Mutating a minibinder against 6-pyruvoyl tetrahydrobiopterin synthase

The target is 6-pyruvoyl tetrahydrobiopterin synthase from Varanus komodoensis.

Target sequence: MRRAHARCHSAGARRPRASQGMAPPLRPAGPRRLARVTRSLSFSASHRLHSKLLSDEENQKLFGKCNNPNGHGHNYKVEVTVRGEIDPTTGMVINLADLKDHLEEAIMQPLDHKNLDKDVPYFADVVSTTENVAVFIWGNLLKHLPEGSLYKVKIYETDKNSVVYKGEEK

Starting binder: GIYEELKELAKKLKTPRKRKKAERWIEKGEKKGIEVSEKFAKFFERYGKREKNDLQIYFILYFFAESIQ

The two are predicted to dock like this:
């Protein structure tokens, strides 16, 4: 292996000798730098807040106008944050082109311009609250992202209302 | 195999509607002899063995169903 960096380098694979001539490390071990990288996107979807576990009267009382059977819509903004070591060779936590493609597959393709309850089979039996949309997006992202890298999903359903989900369970 | 594990996971779902739906997904795949995808198998290995709540279980089984389409 080479150190390579450049040269760095430089000086390479100079080898120490142990009992019989072990090479020097190409690059000394040192602390790894951690960073968080965020990419945002937006999607539009319609839905109804309705629980199949509640009576019609309970649904109306609980969700009010959001229970209207004709549904309503939001322009959701989603911020996805990944965390990881800055790769000393590439300088990246994650390839941003790959991250873009992962978000397209995990968020845009399944949700954009959909009725969440009618077009997304997951939400046929899960109430499509913003909290549950965050959990769904989290699960989809785990399909693509390196193990342990997904740090946070934040969703704005309006400018004033947002949800943060970080994969915590209790 | 993995179909037996998926059946055991589905039994843990507390919501009857979700459980019945998941059982139907599993039965469909098993009857057709569908091998699970490598992507699902790796996901299940990483996340399917952990302690899980009802929604996490349902998501796993939903992904299984999606992966055999």
């Amino acid at each position: 292996m080479r150190r390579a960096h450049a040269r760095c380098h430089s000086a390479g694979a100079r080898r120490p000798r142990a009992s019989q001539g072990m090479a020097p490390p190409l690059r000394p071990a040192g602390p790894r730098r951690l960073a968080r990288v965020t990419r945002s996107l937006s999607f539009s979807a319609s839905h109804r807040l309705h629980s199949k576990l509640l009576s019609d009267e309970e649904n109306q009382k609980l969700f009010g106008k959001c229970n209207n059977p004709n549904g309503h819509g939001h322009n959701y903004k989603v911020e996805v944050t990944v965390r990881g070591e800055i790769d000393p060779t590439t300088g990246m936590v994650i390839n941003l082109a790959d991250l873009k493609d992962h978000l397209e597959e995990a968020i845009m393709q399944p949700l954009d311009h959909k009725n969440l309850d009618k077009d997304v089979p997951y939400f046929a039996d899960v109430v499509s609250t913003t909290e549950n949309v965050a959990v769904f997006i989290w699960g989809n992202l785990l399909k693509h992202l390196p193990e342990g890298s997904l740090y946070k999903v934040k969703i704005y359903e309006t400018d004033k209302n947002s949800v943060v989900y970080k994969g915590e369970e209790k | 195999g993995i179909y037996e594990e998926l059946k055991e996971l589905a039994k843990k779902l507390k919501t009857p509607r979700k459980r019945k739906k998941a059982e139907r997904w599993i039965e469909k795949g098993e009857k057709k002899g569908i091998e699970v995808s490598e992507k699902f198998a790796k996901f299940f290995e990483r996340y399917g063995k952990r302690e899980k709540n009802d929604l996490q279980i349902y998501f796993i089984l939903y992904f299984f169903a999606e992966s055999i389409q």

Every structure and binding outcome here is predicted by computation, and none is measured.

1. Problem: F43M replaces the binder's Phe43, which lies in helix 3 against target Leu142 and Lys143. Does this mutant retain, exceed or fall short of the binding of the starting design, our template? Solution: It is predicted to fall far short. No reliable bound arrangement emerges, suggesting that this patch prefers a flat ring to a flexible chain.

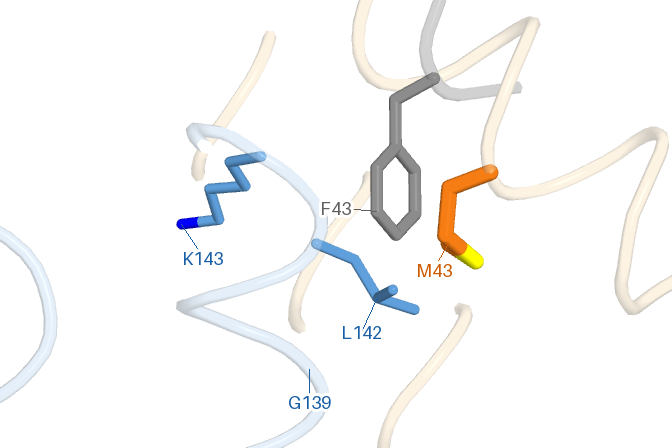
F43M, with the old side chain gray, the new one orange, and target Gly139, Leu142 and Lys143 blue. The close-ups each come from a single predicted structure, whose polar contacts are dashed; the text follows the consensus of the predictions, so the two can differ.

2. Problem: R46Y replaces a helix 3 arginine resting on target Glu147. Does the mutant gain or lose affinity compared with the template? Solution: It loses much of its predicted affinity, and its placement becomes uncertain. A positive side chain probably suits this acidic neighbor better than a neutral ring.

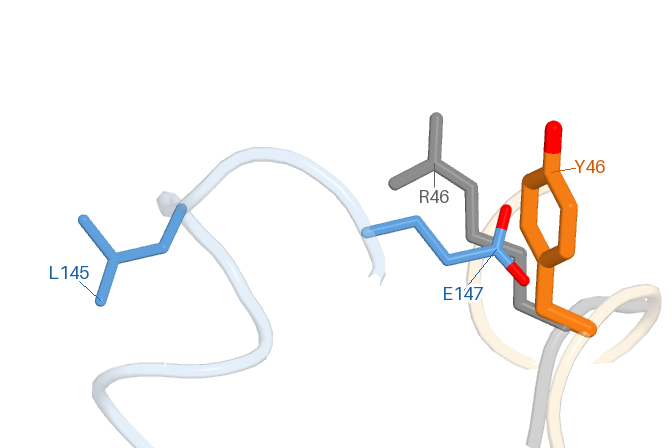
R46Y laid onto the template's pose, with target Leu145 and Glu147.

3. Problem: Y47I changes a helix 3 tyrosine touching target Leu142, and Q56I a helix 4 glutamine hydrogen-bonded to target Glu169. True or false: the pair boosts affinity. Solution: False; predicted affinity drops steeply, with no dependable binding mode. Isoleucine offers neither a ring nor a polar tip, and either loss could be responsible.

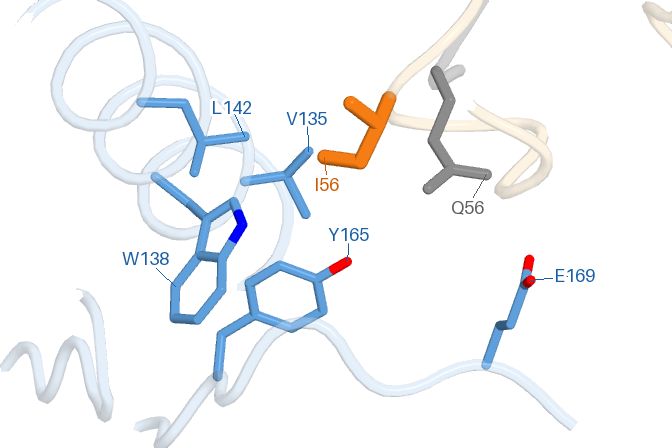
Q56I with target Val135, Trp138, Leu142, Tyr165 and Glu169.

4. Problem: F43Y adds a hydroxyl to the ring on target Leu142 and Lys143, while Y62V shrinks a helix 4 residue touching target Pro121, Tyr122 and Phe136. Do they reduce the binder's hold? Solution: No, the modelled hold becomes firmer, and this mutant becomes the template. Binder Tyr43 keeps its packing and hydrogen-bonds to the backbone of target Gly139, while binder Val62 touches only target Tyr122. The binder's Leu55 backbone and Gln56 gain hydrogen bonds to target Tyr122 and Tyr165 respectively, though some links to target Glu169 and Lys143 disappear. The new bonds may outweigh the losses, but neither mutation is tested alone.

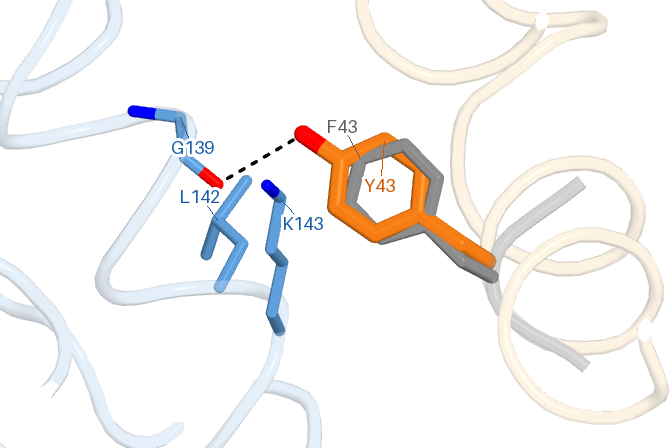
F43Y with target Gly139, Leu142 and Lys143.

5. Problem: K21I replaces a helix 2 lysine salt-bridged to target Asp125, and E51L a loop glutamate bridged to target Lys170. Do they affect binding? Solution: They seem to: predicted binding weakens greatly. Neither new side chain keeps a lasting contact, and the hydrogen bonds to target Gly139 and Tyr122 vanish. Lost charge pairing is a plausible cause.

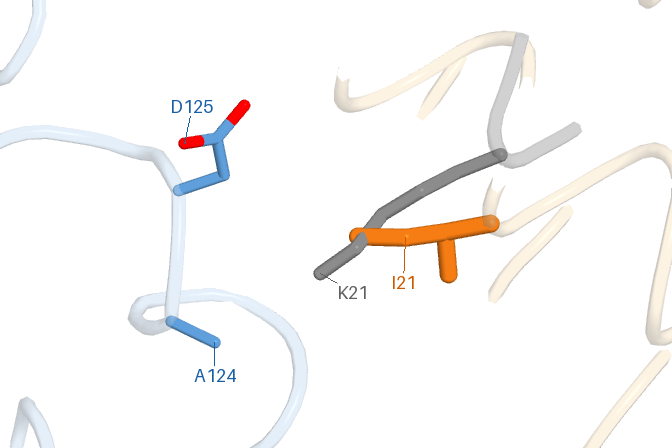
K21I with target Ala124 and Asp125.

6. Problem: K21E reverses the charge of the lysine paired with target Asp125. If this mutant were made, would it lose grip? Solution: Yes, its grip is expected to loosen severely. No convincing complex forms, probably because attraction gives way to repulsion between acids.

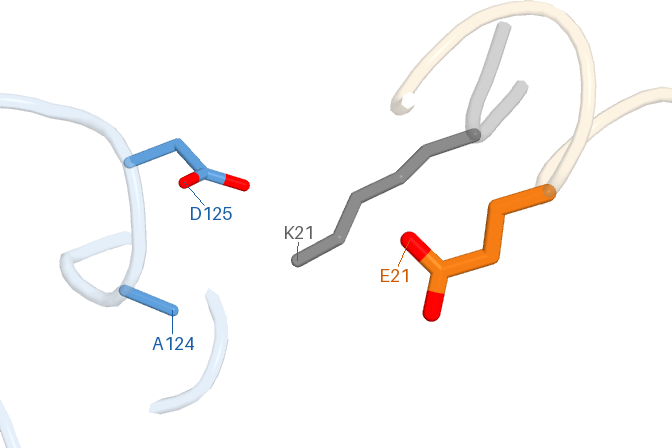
K21E with target Ala124 and Asp125.

7. Problem: K21R and E51D preserve the charges that pair with target Asp125 and Lys170, respectively. Does the mutant match, exceed or fall short of the template? Solution: Its computed binding falls far short. Binder Arg21 keeps the salt bridge but loses the packing, while binder Asp51 loses its bridge and only grazes target Glu169. Shape and reach apparently matter at one or both sites.

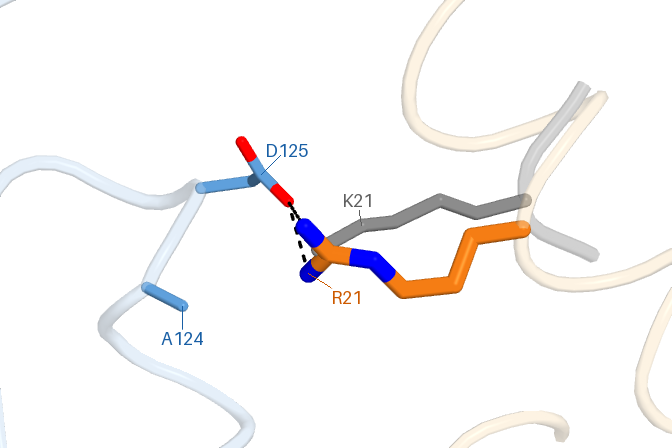
K21R with target Ala124 and Asp125.

8. Problem: K18L changes a helix 2 lysine lying against target Asp125, and F63Y a helix 4 ring against target Lys143. Does the mutant gain or lose affinity? Solution: It gains predicted affinity and becomes the template. Both positions keep their partners, and binder Tyr58 leaves target Asp125, so the contacts do not explain the gain.

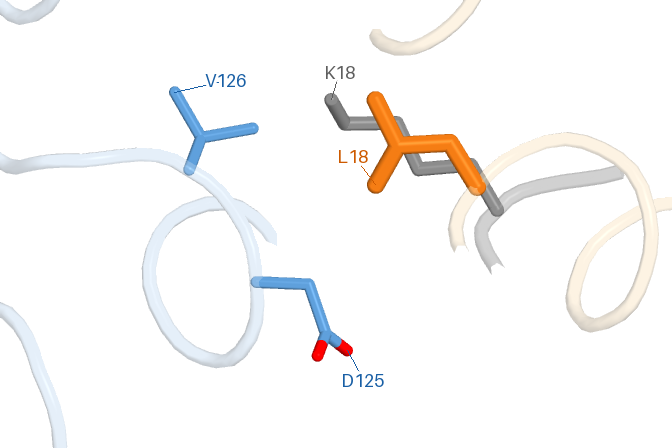
K18L with target Asp125 and Val126.

9. Problem: Y47F removes the hydroxyl from the ring on target Leu142, and N53P replaces a loop asparagine that just brushes target Lys170. True or false: affinity rises. Solution: False; predicted affinity goes down. Binder Phe47 stays on target Leu142 and binder Pro53 meets target Glu169, but the template's salt bridge from Arg46 to target Glu147 breaks. Either the missing hydroxyl or a stiffer loop could be the cause.

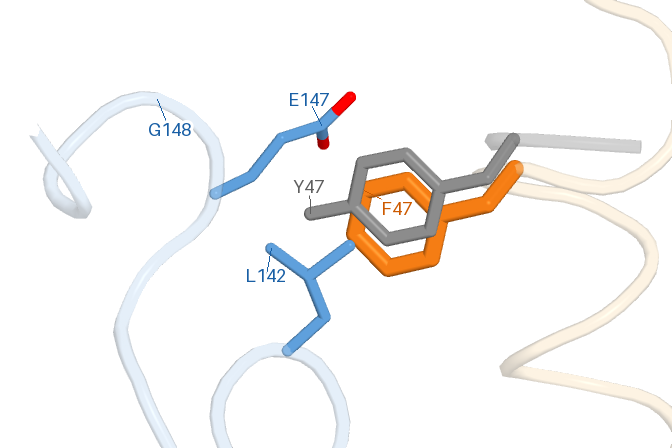
Y47F with target Leu142, Glu147 and Gly148.

10. Problem: In helix 4, Y63Q removes a ring from target Lys143, and E66D shortens a glutamate in faint contact with target Pro121 and Lys143. Is the binder's hold reduced? Solution: Yes, the predicted hold is greatly reduced, and the binder cannot be placed reliably. The ring may be needed against the lysine's hydrocarbon stem, though E66D could contribute.

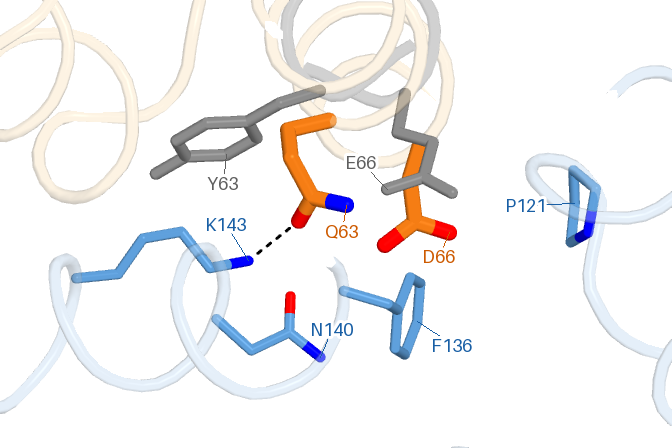
Y63Q and E66D with target Pro121, Phe136, Asn140 and Lys143.

11. Problem: K14Q changes a loop lysine with no regular target partner, and Y47L replaces the ring on target Leu142. Is binding affected? Solution: It seems so: modelled binding weakens sharply. Neither new residue settles on the target, and binder Tyr43 loses target Gly139 and Leu142, while the bridge to target Glu147 breaks. Binder Tyr47 may brace its neighbors, although its effect is not isolated.

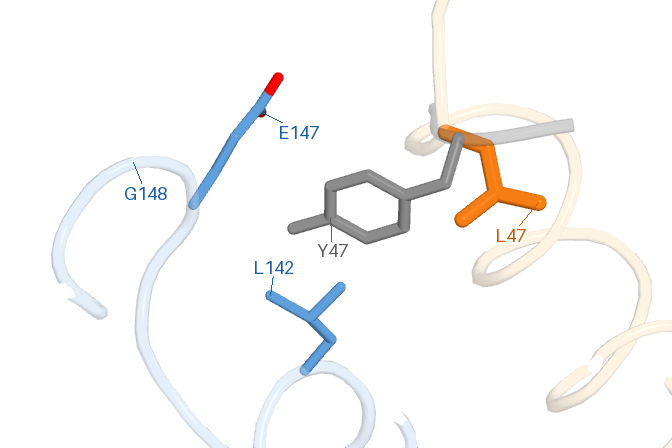
Y47L with target Leu142, Glu147 and Gly148.

12. Problem: Y43L replaces the tyrosine that bonds to target Gly139 and covers Leu142 and Lys143, while E66Q neutralizes the glutamate skimming target Pro121 and Lys143. Would this mutant lose grip? Solution: Yes, its predicted grip loosens drastically, leaving no trustworthy pose. As with F43M, losing the ring is a likely cause, though E66Q may share the blame.

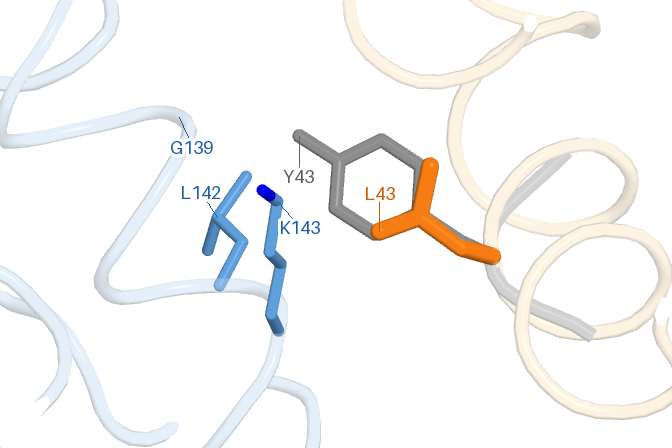
Y43L laid onto the template's pose, with target Gly139, Leu142 and Lys143.

13. Problem: E51A trims a loop glutamate that, in this template, only grazes target Glu169. Does the mutant retain, exceed or fall short of the template's binding? Solution: It is predicted to exceed it, and becomes the template. Binder Ala51 has no stable contact, but binder Lys52 now rests on target Glu169 and binder Asn53 hydrogen-bonds to it. Binder Leu55 also shifts from target Val126 to Asn132. Removing an acid near another acid probably lets the loop settle closer.

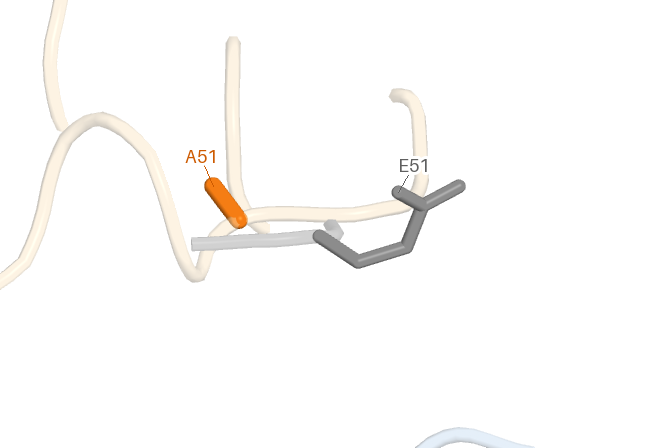
E51A, with the previous binder laid onto the new pose and no target residue near enough to draw.

14. Problem: R46Y replaces the arginine bridged to target Glu147, and Y47M the ring on target Leu142. Is affinity gained or lost? Solution: Much of the computed affinity is lost. Both new residues touch the same partners, but the salt bridge is gone, and binder Leu55 trades target Val135 for Val126. The missing charge, the change at position 47, or both may be responsible.

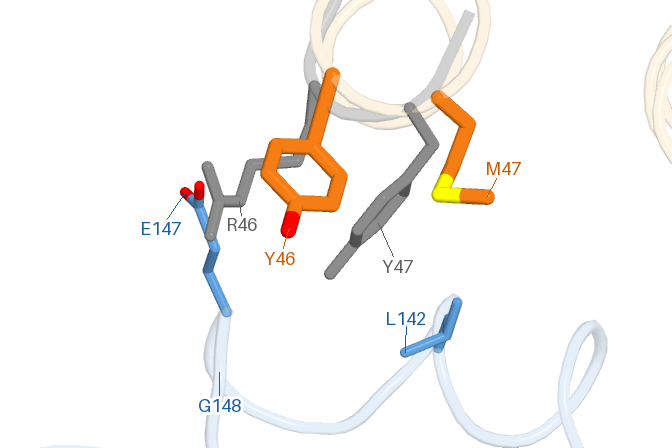
R46Y and Y47M with target Leu142, Glu147 and Gly148.

15. Problem: R46K puts lysine in place of that same arginine bridged to target Glu147. True or false: this boosts affinity. Solution: False; predicted affinity stays about level, and the template is kept. Binder Lys46 lies against target Glu147 without a salt bridge, suggesting that a long, positive side chain matters more than the bridge itself.

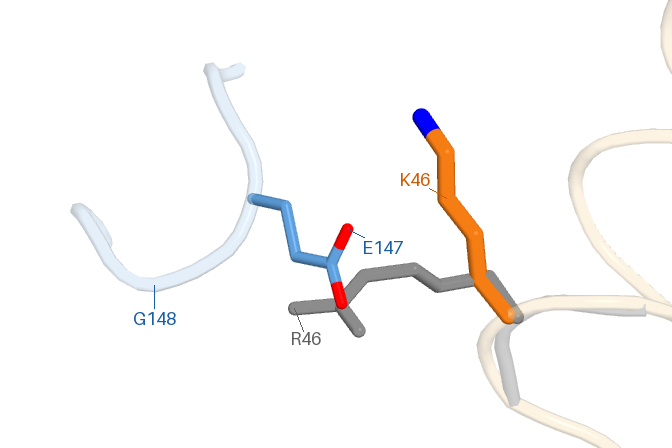
R46K with target Glu147 and Gly148.

16. Problem: Y47P replaces the ring on target Leu142, and L55I alters a helix 4 leucine that touches target Asn132 and Val135 and bonds through its backbone to target Tyr122. Does binding change? Solution: It appears to: predicted binding is far weaker. Binder Pro47 makes no sustained contact, while binder Ile55 keeps target Tyr122 and Val135 but loses Asn132. Proline may also distort helix 3, though the mutations' effects cannot be separated.

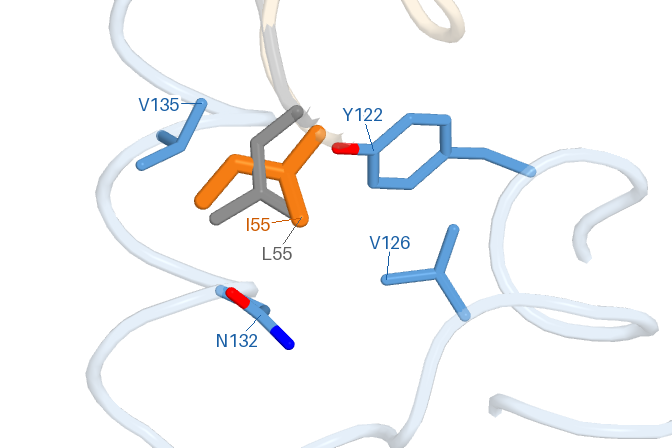
L55I with target Tyr122, Val126, Asn132 and Val135.

17. Problem: F59I replaces a helix 4 ring nestled among target Tyr122, Phe136, Gly139, Asn140 and Lys143, and Y63E replaces another on target Lys143. Would the mutant lose grip? Solution: Yes, its expected grip is far looser, with no credible complex. Isoleucine probably cannot fill the phenylalanine's space, and glutamate may be a poor substitute for a ring even beside a lysine.

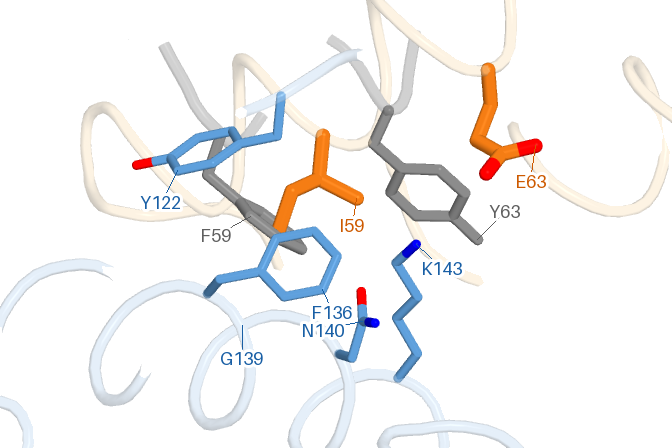
F59I and Y63E with target Tyr122, Phe136, Gly139, Asn140 and Lys143.

The best design is mutant 13, which carries K18L, F43Y, E51A, Y62V and F63Y. It is predicted to bind far better than the starting design, and its interface is modelled with confidence.

Final binder: GIYEELKELAKKLKTPRLRKKAERWIEKGEKKGIEVSEKFAKYFERYGKRAKNDLQIYFILVYFAESIQ

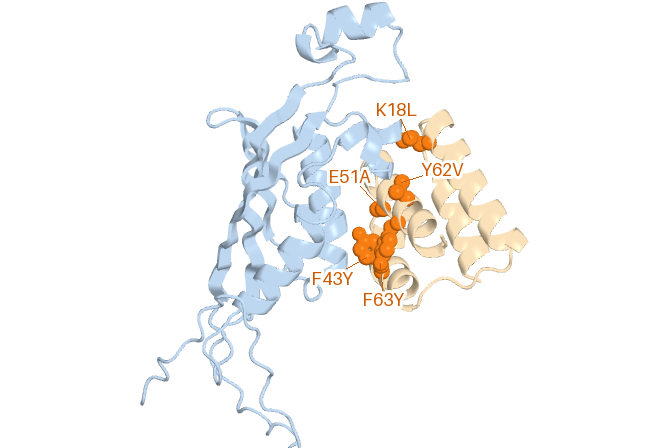
The final complex, with the target pale blue, the binder pale orange and the side chains that differ from the start as orange spheres.

What, then, does this target want? The predictions favor aromatic rings at binder positions 43, 47, 59 and 63, covering the target helix from Phe136 to Lys143. Tyrosine at 43 can also bond to the backbone of target Gly139. The case for the other rings rests on paired mutations and is less certain. The best design also keeps Leu55 and Gln56, which reach target Tyr122 and Tyr165 through hydrogen bonds.

Around this core, the predictions favor binder Lys21 facing target Asp125, arginine or lysine at 46 beside target Glu147, and a small, neutral alanine at 51 in the loop near target Glu169. They accommodate leucine at 18 and valine at 62. They disfavor an acid at 21, tyrosine at 46, and trading the core rings for aliphatic or non-aromatic polar side chains.